Scientist: The target is a response regulator receiver protein from Desulfuromonadia: MRILIAEDDPTIRQMMATLLSRCGFDCRSVDNGRKAVEAWEDESFDFIFMDVQMPVMDGFTATRIIREKEALKGGHTSIIALTAHAMEQDRQQCLDSGMDDYLSKPIDLDELFSLLKNDYSKGVS

The starting minibinder is: SYGLSDEDRIILYRFRSENAEALKNPFLRELFLDFMEVAREFKSPKLKRKLVYQYIDVMNQLIRRNQ

The predicted pose of the binder on its target:
């Protein structure tokens, strides 16, 4: 499974990349929404973790661009919003931008692994 | 300079000592070693400290899942 991590905070970005790589995922990370769109165009990803607030281009805008391009060429990449201390209006904005689901910070690993639909409890135990 | 500060090392060594039984699990042990190696490579001491605490939080969540 190939994962794109789009996150401007270097410590969260590196923590996620290190964890998911040890879990056996093939990860690429970027630090803004423009680079996320470019990476998505450059390669095929099964999942994108998209921080909603990033410099240059935010996660909502990046998601809308990806969905517009998918409408033209087909396919649907799973896009999971990463959001700090979530608000209900942020949840609705995530859905309106075309995101598939949502994960609040700090990251809860039970929720993370549930969204990836992988049984990592067997690998951990 | 390279590596972890004395304070960061104390934090990580305390975690390792307090969780020695859990770290017999090869996945948890190798992940902890990966985290230490990555933390050494960050150049900013402030970011290293933040990363160390995030790594400990992740490790504690994984250990709790295994119980």
């Amino acid at each position: 499974m190939r994962i794109l991590i789009a996150e401007d905070d270097p410590t969260i970005r590196q923590m996620m990349a290190t964890l998911l790589s040890r879990c056996g995922f093939d990860c690429r990370s970027v630090d803004n929404g423009r680079k996320a769109v470019e990476a998505w165009e450059d390669e095929s990803f099964d999942f994108i973790f998209m921080d909603v607030q990033m410099p240059v281009m935010d996660g909502f805008t990046a998601t809308r661009i990806i969905r517009e391009k998918e409408a033209l060429k087909g396919g649907h990449t799973s896009i999971i919003a990463l959001t700090a201390h979530a608000m209900e209006q942020d949840r609705q904005q995530c859905l309106d931008s075309g995101m598939d689901d949502y994960l609040s910070k700090p990251i809860d690993l039970d929720e993370l692994f549930s969204l990836l639909k992988n049984d990592y409890s067997k690998g951990v135990s | 300079s390279y590596g972890l500060s004395d304070e960061d090392r104390i934090i990580l060594y305390r975690f390792r000592s307090e969780n020695a039984e859990a770290l017999k699990n090869p996945f948890l042990r190798e992940l902890f070693l990966d985290f230490m190696e990555v933390a050494r490579e960050f150049k900013s001491p402030k970011l290293k400290r933040k990363l160390v605490y995030q790594y400990i939080d992740v490790m504690n969540q994984l250990i709790r899942r295994n119980q």

All structures and binding outcomes here are computed predictions, not measurements.

The first mutant is F35N+Q54F. Binder Phe35, in helix 2, rests on target Thr18, and binder Gln54, in helix 3, hydrogen-bonds to target Thr11. True or false: this boosts predicted affinity.

Colleague: False; predicted affinity drops sharply, and no reliable binding arrangement emerges. Lost hydrophobic packing at 35 or crowding at 54 could be responsible.

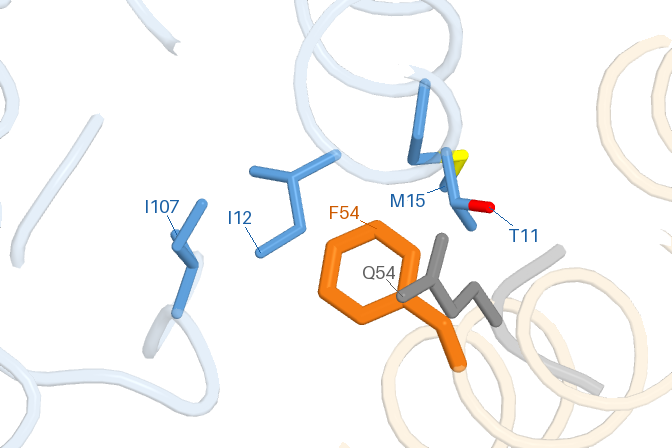
Q54F is shown near target Thr11, Ile12, Met15 and Ile107, with the old side chain gray, the new one orange and target residues blue. Only one of the repeated predictions is pictured each time, with dashes for its possible hydrogen bonds; the description keeps to bonds found in a majority of the models.

Scientist: Binder Gln61, in helix 3, hydrogen-bonds to the target backbone at Ile107 and Leu109. Is Q61K an upgrade or a downgrade?

Colleague: A large predicted downgrade, with no dependable pose. Glutamine's amide both donates and accepts hydrogen bonds, while lysine only donates, so it probably cannot satisfy that backbone.

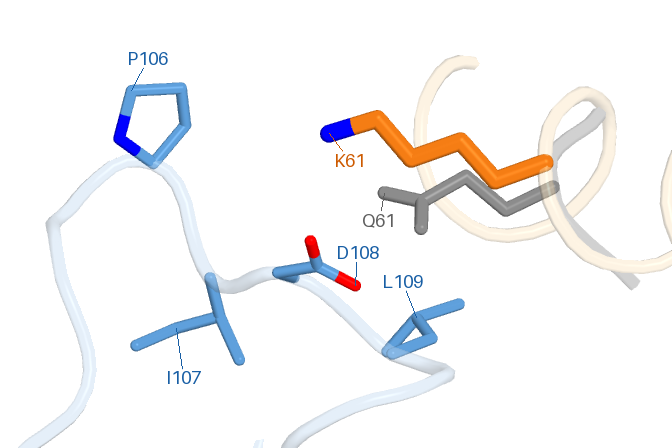
Q61K is shown beside target Pro106, Ile107, Asp108 and Leu109.

Scientist: Binder Glu30, in helix 2, lies against target Arg22. If we make E30D, do we lose predicted affinity?

Colleague: No, it is kept. The shorter aspartate hardly reaches Arg22, suggesting that this packing matters little.

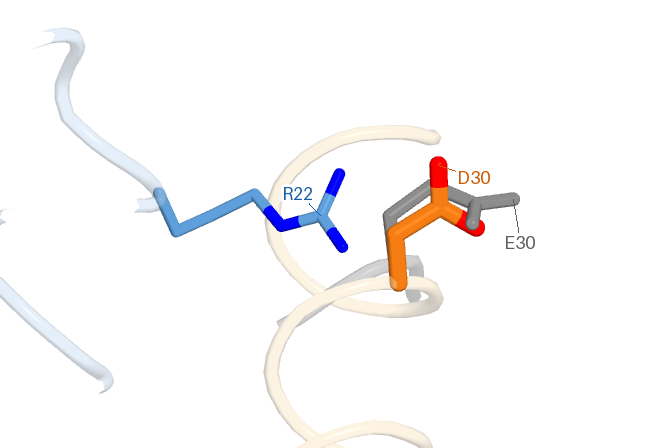
E30D is shown beside target Arg22.

Scientist: Does N25T+F35L weaken or strengthen the modelled grip? Binder Asn25 is a loop residue with no lasting target contact, and Phe35 meets target Thr18.

Colleague: Neither; it is essentially unchanged. Neither new residue holds a contact, so the ring at 35 seems dispensable in this design.

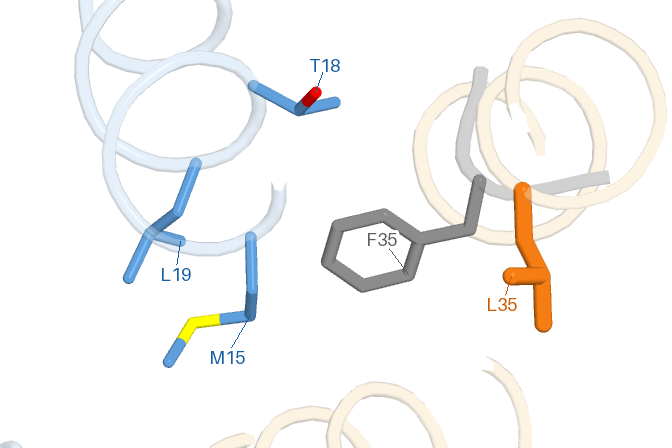
F35L is shown near target Met15, Thr18 and Leu19.

Scientist: Next is F27I+F42Y+L51E+Q61E. Binder Phe27, in helix 2, touches target Arg22 and Cys23; loop residue Phe42 covers target Pro10 and Gln14; Leu51, in helix 3, meets target Thr11; and Gln61 holds the target backbone. True or false: predicted affinity rises.

Colleague: False; it falls steeply, leaving no credible pose. Burying two new carboxylates may be costly, though no single mutation can be blamed.

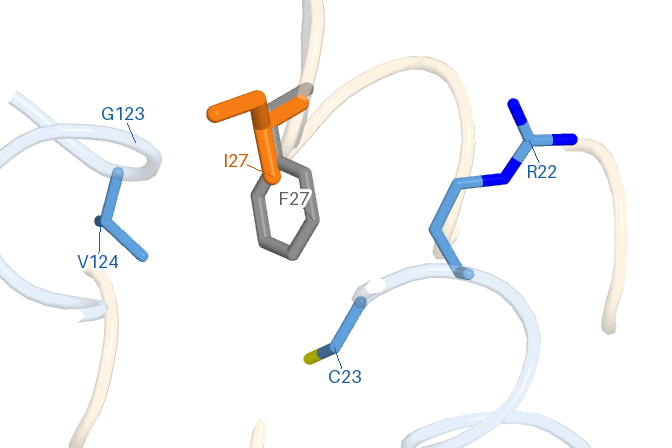
F27I, overlaid on the earlier design's pose, is shown near target Arg22, Cys23, Gly123 and Val124.

Scientist: N25T+F27V changes the binder's noncontacting loop residue and its ring on target Arg22 and Cys23. Upgrade or downgrade?

Colleague: A predicted downgrade. Neither new residue keeps a contact, although binder Glu30 gains a salt bridge to target Arg22. Since N25T is tolerated alongside F35L, valine's short reach is the likelier cause.

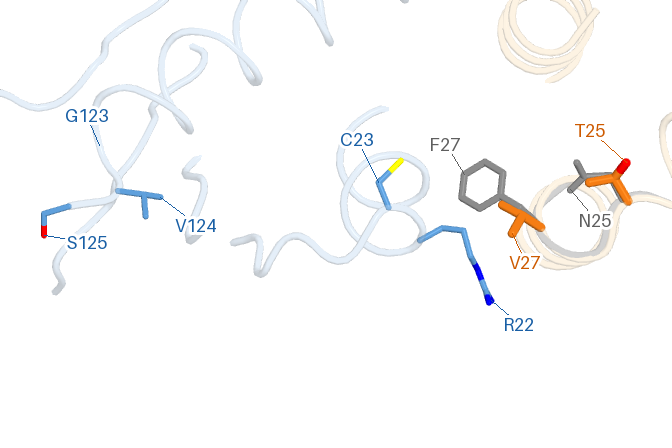
F27V and N25T are shown near target Arg22, Cys23 and Val124.

Scientist: If we replace that same ring through F27I alone, do we lose predicted affinity?

Colleague: No, it holds. Ile27 instead meets target Tyr120 and Val124. Binder Leu62 also reaches Tyr120, and binder Arg65 lies against target Lys122 despite their like charges. The new packing may offset the old. The starting design remains the running best.

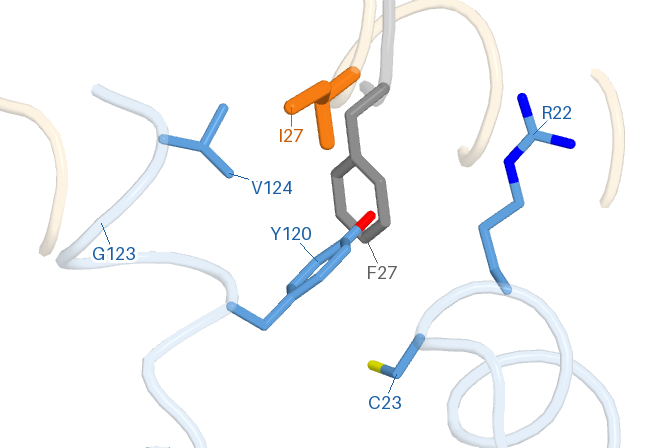
F27I is shown among target Arg22, Cys23, Tyr120 and Val124.

Scientist: F27W+L47Y enlarges that ring and replaces binder Leu47, which touches target Pro10 and Thr11 from helix 3. Does the modelled grip weaken or strengthen?

Colleague: It strengthens, and this becomes the running best. Trp27 contacts target Arg22, Cys23 and Val124 and hydrogen-bonds to the Arg22 backbone, while Tyr47 keeps leucine's partners. The indole NH, which phenylalanine lacks, plausibly helps, but neither mutation is tested alone.

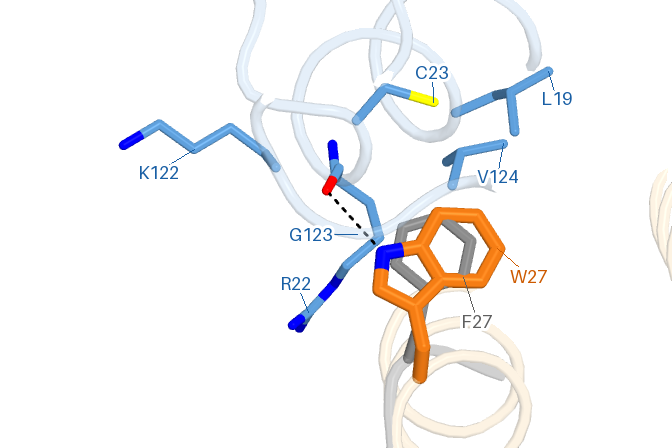
F27W is shown near target Leu19, Arg22, Cys23 and Val124.

Scientist: Binder Phe35 still sits on target Thr18. True or false: F35L now boosts predicted affinity.

Colleague: False; it goes down. Leu35 keeps the Thr18 contact, while binder Arg65 loses its packing with target Phe113. The local contacts don't explain why leucine costs more here than before.

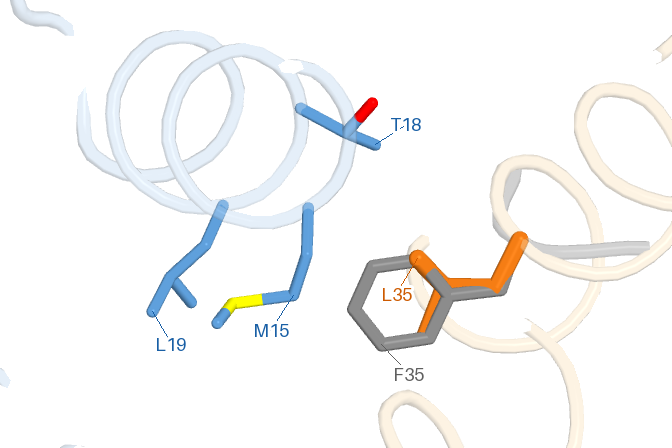
F35L is shown beside target Met15, Thr18 and Leu19.

Scientist: Binder Leu51 touches only target Thr11. Is L51F an upgrade or a downgrade?

Colleague: A predicted upgrade, and it is carried forward. Phe51 spans target Thr11, Gln14 and Met15, and binder Phe35 takes over from Tyr55 in touching Met15. The broader ring probably covers this target helix more fully.

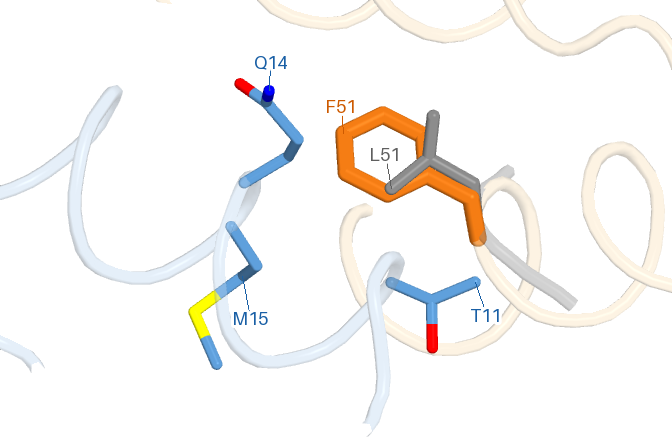
L51F is shown beside target Thr11, Gln14 and Met15.

Scientist: If we make L31F+D34S+F35L+D57H, do we lose predicted affinity? In binder helix 2, Leu31 touches target Thr18, Leu19 and Arg22, Asp34 forms a salt bridge with that arginine, and Phe35 meets target Met15 and Thr18. Asp57, in helix 3, grazes target Ile107.

Colleague: Yes, a great deal. Phe31 keeps its partners and His57 hydrogen-bonds to the Ile107 backbone, but Ser34 barely reaches the target, Leu35 disengages, and binder Phe42 leaves target Gln14. The missing salt bridge is one likely contributor.

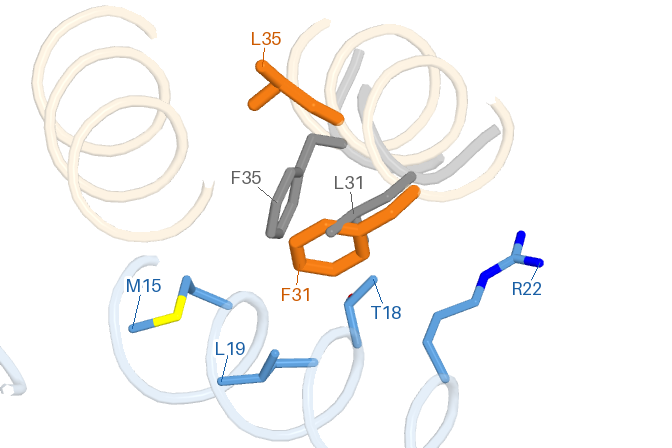
L31F and F35L are shown near target Met15, Thr18, Leu19 and Arg22.

Scientist: Binder Tyr47 rests on target Pro10 and Thr11. Does Y47F weaken or strengthen the modelled grip?

Colleague: Neither. Phe47 makes the same contacts, so the hydroxyl appears unnecessary.

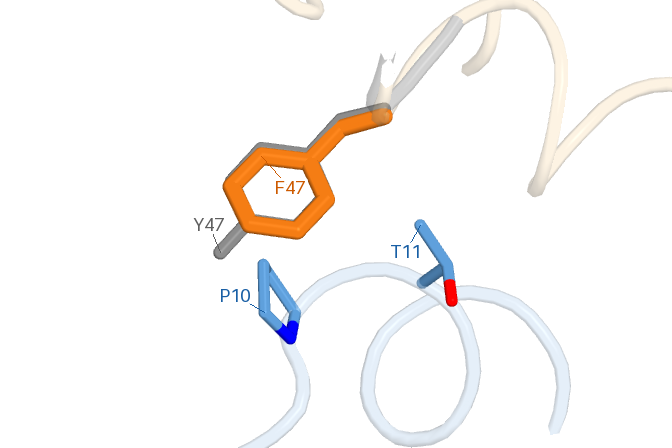
Y47F is shown beside target Pro10 and Thr11.

Scientist: True or false: Y47E, putting a charge in place of that same ring, boosts predicted affinity.

Colleague: False; it stays level. Glu47 only brushes target Pro10 and Thr11, suggesting that packing here contributes little. The running best keeps Tyr47.

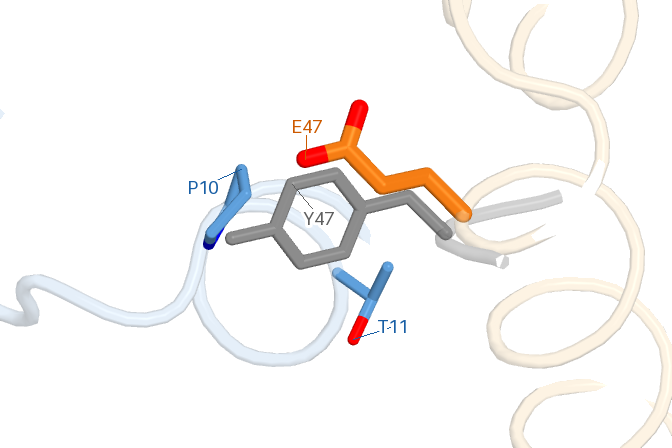
Y47E is shown beside target Pro10 and Thr11.

Scientist: Y47L+V58Y restores leucine there and replaces binder Val58, which meets target Met15 and Leu19 from helix 3. Upgrade or downgrade?

Colleague: A large predicted downgrade. Leu47 keeps tyrosine's partners, Tyr58 touches target Met15, Ile107 and Leu109, and binder Gln54 loses its packing with target Thr11. Given the tolerance at 47, tyrosine is probably too bulky at 58.

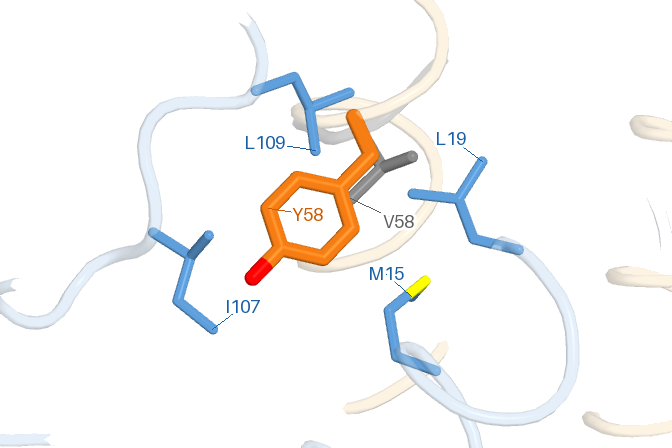
V58Y is shown among target Met15, Leu19, Ile107 and Leu109.

Scientist: If we make Y47R+Q54L+V58M+M59F, all in binder helix 3, do we lose predicted affinity? Tyr47 meets target Pro10 and Thr11, Gln54 bonds to that threonine, Val58 touches target Met15 and Leu19, and Met59 has no regular partner.

Colleague: Yes, it falls sharply. Arg47 keeps its contacts, Leu54 touches target Thr11 and Ile12, Met58 adds target Leu109, and Phe59 stays unengaged. Crowding at 58 is possible, but the contacts don't settle it.

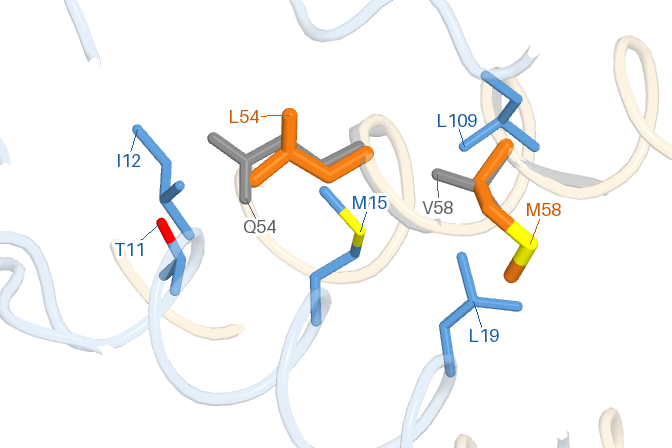
V58M and Q54L are shown near target Thr11, Ile12, Met15, Leu19 and Leu109.

Scientist: Does W27E+F35L+F42M+Y47D weaken or strengthen the modelled grip? Binder Trp27 holds target Arg22 and Cys23, Phe35 meets target Met15 and Thr18, and Phe42 and Tyr47 share target Pro10 and Thr11, with Phe42 also on target Gln14.

Colleague: It weakens greatly. Glu27 merely skims target Gly123 and Val124, Leu35 keeps its partners, and Met42 and Asp47 both leave Pro10. Several contacts shift elsewhere too. Losing tryptophan's packing and hydrogen bond probably contributes.

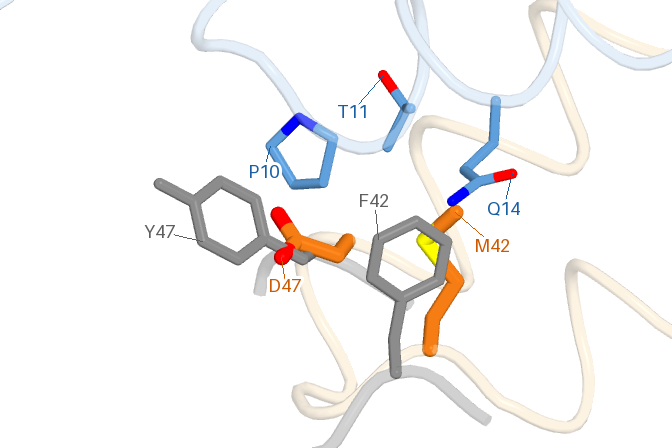
F42M and Y47D are shown near target Pro10, Thr11 and Gln14.

Scientist: Binder Gln54 still hydrogen-bonds to target Thr11. True or false: Q54L alone boosts predicted affinity.

Colleague: True, it goes up, giving a new running best. Leu54 gives up the bond but nestles against target Thr11, Ile12 and Met15. This largely nonpolar patch seems to prefer leucine, so the earlier loss with Q54L likely involves its companion mutations.

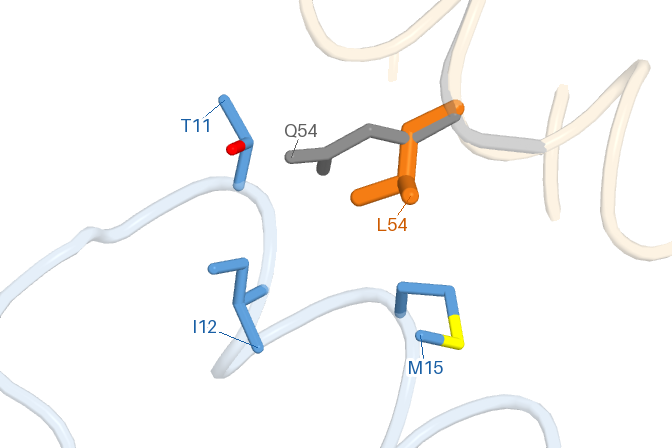
Q54L is shown beside target Thr11, Ile12 and Met15.

Scientist: Binder Asn60, in helix 3, has no persistent target contact. Is N60L an upgrade or a downgrade?

Colleague: Neither; a predicted sideways move, and it is not kept. Leu60 also stays off the target, presumably why little changes.

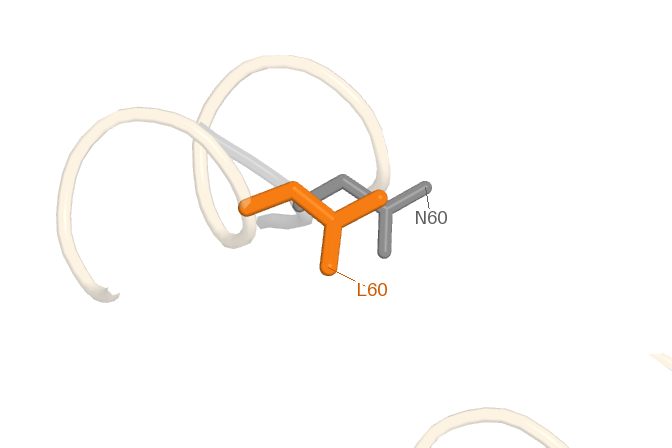
N60L is shown with no target residue close enough to draw.

Scientist: If we make F35L+F42M+Y47I+Y55M, do we lose predicted affinity? Binder Phe35 meets target Met15 and Thr18, Phe42 covers target Pro10, Thr11 and Gln14, and Tyr47 shares the first two of those. Tyr55, in helix 3, now lacks a stable contact.

Colleague: No, we gain it, and all four are kept. Leu35 and Met42 retain their partners, Ile47 touches only Pro10, and Met55 grazes Met15. Binder Glu30 gains packing with target Arg22, while binder Leu31 leaves target Thr18. Replacing four rings together may let the helices settle better, but the contacts offer no clear explanation.

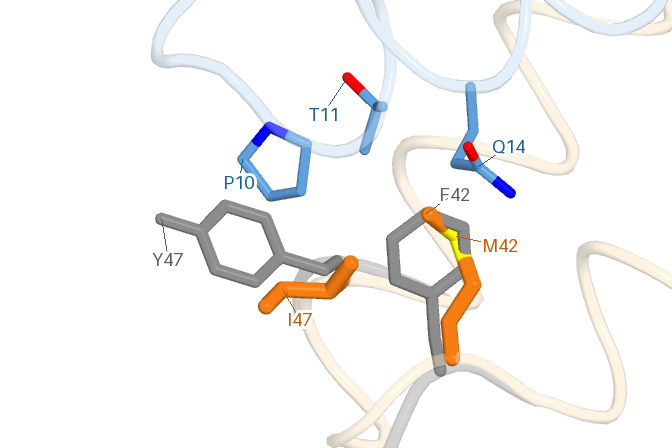
F42M and Y47I are shown near target Pro10, Thr11 and Gln14.

Scientist: Which design is best overall?

Colleague: That last mutant, which has a confidently modelled interface and is predicted to bind far better than the start. It carries F27W+F35L+F42M+L47I+L51F+Q54L+Y55M: SYGLSDEDRIILYRFRSENAEALKNPWLRELFLDLMEVAREMKSPKIKRKFVYLMIDVMNQLIRRNQ

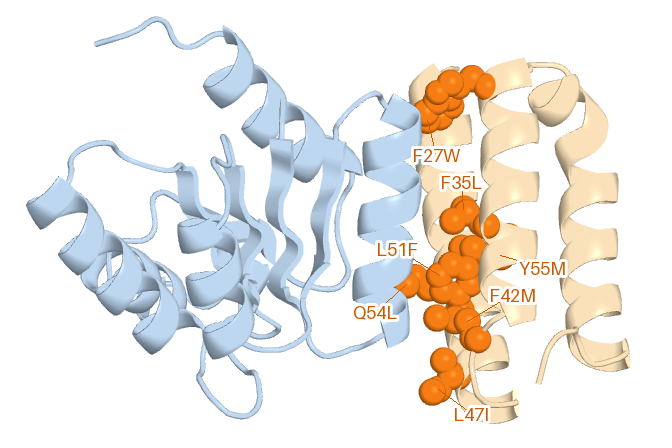
The final complex is shown with the target pale blue, the binder pale orange and side chains that differ from the start as orange spheres.

Scientist: What does this target want from a binder?

Colleague: The predictions favor hydrophobic coverage of target Thr11, Ile12 and Met15, with Phe51 and Leu54 the binder's clearest gains. They favor tryptophan at binder position 27, against target Arg22 and Cys23, and glutamine at 61 for the target backbone at Ile107 and Leu109. Binder Leu31 and Leu62 add nonpolar packing. The modelled salt bridges, though not individually tested, pair binder Glu30 and Asp34 with target Arg22, Lys50 with target Asp9, and Arg65 with target Asp110.

Binder position 47 is permissive, while leucine at 35 depends on its surroundings, and methionines at 42 and 55 are supported only in combination. The predictions argue against lysine at 61 and, from combined mutants, against valine or glutamate at 27, acids at 51 or 61, removing Asp34, and enlarging Val58.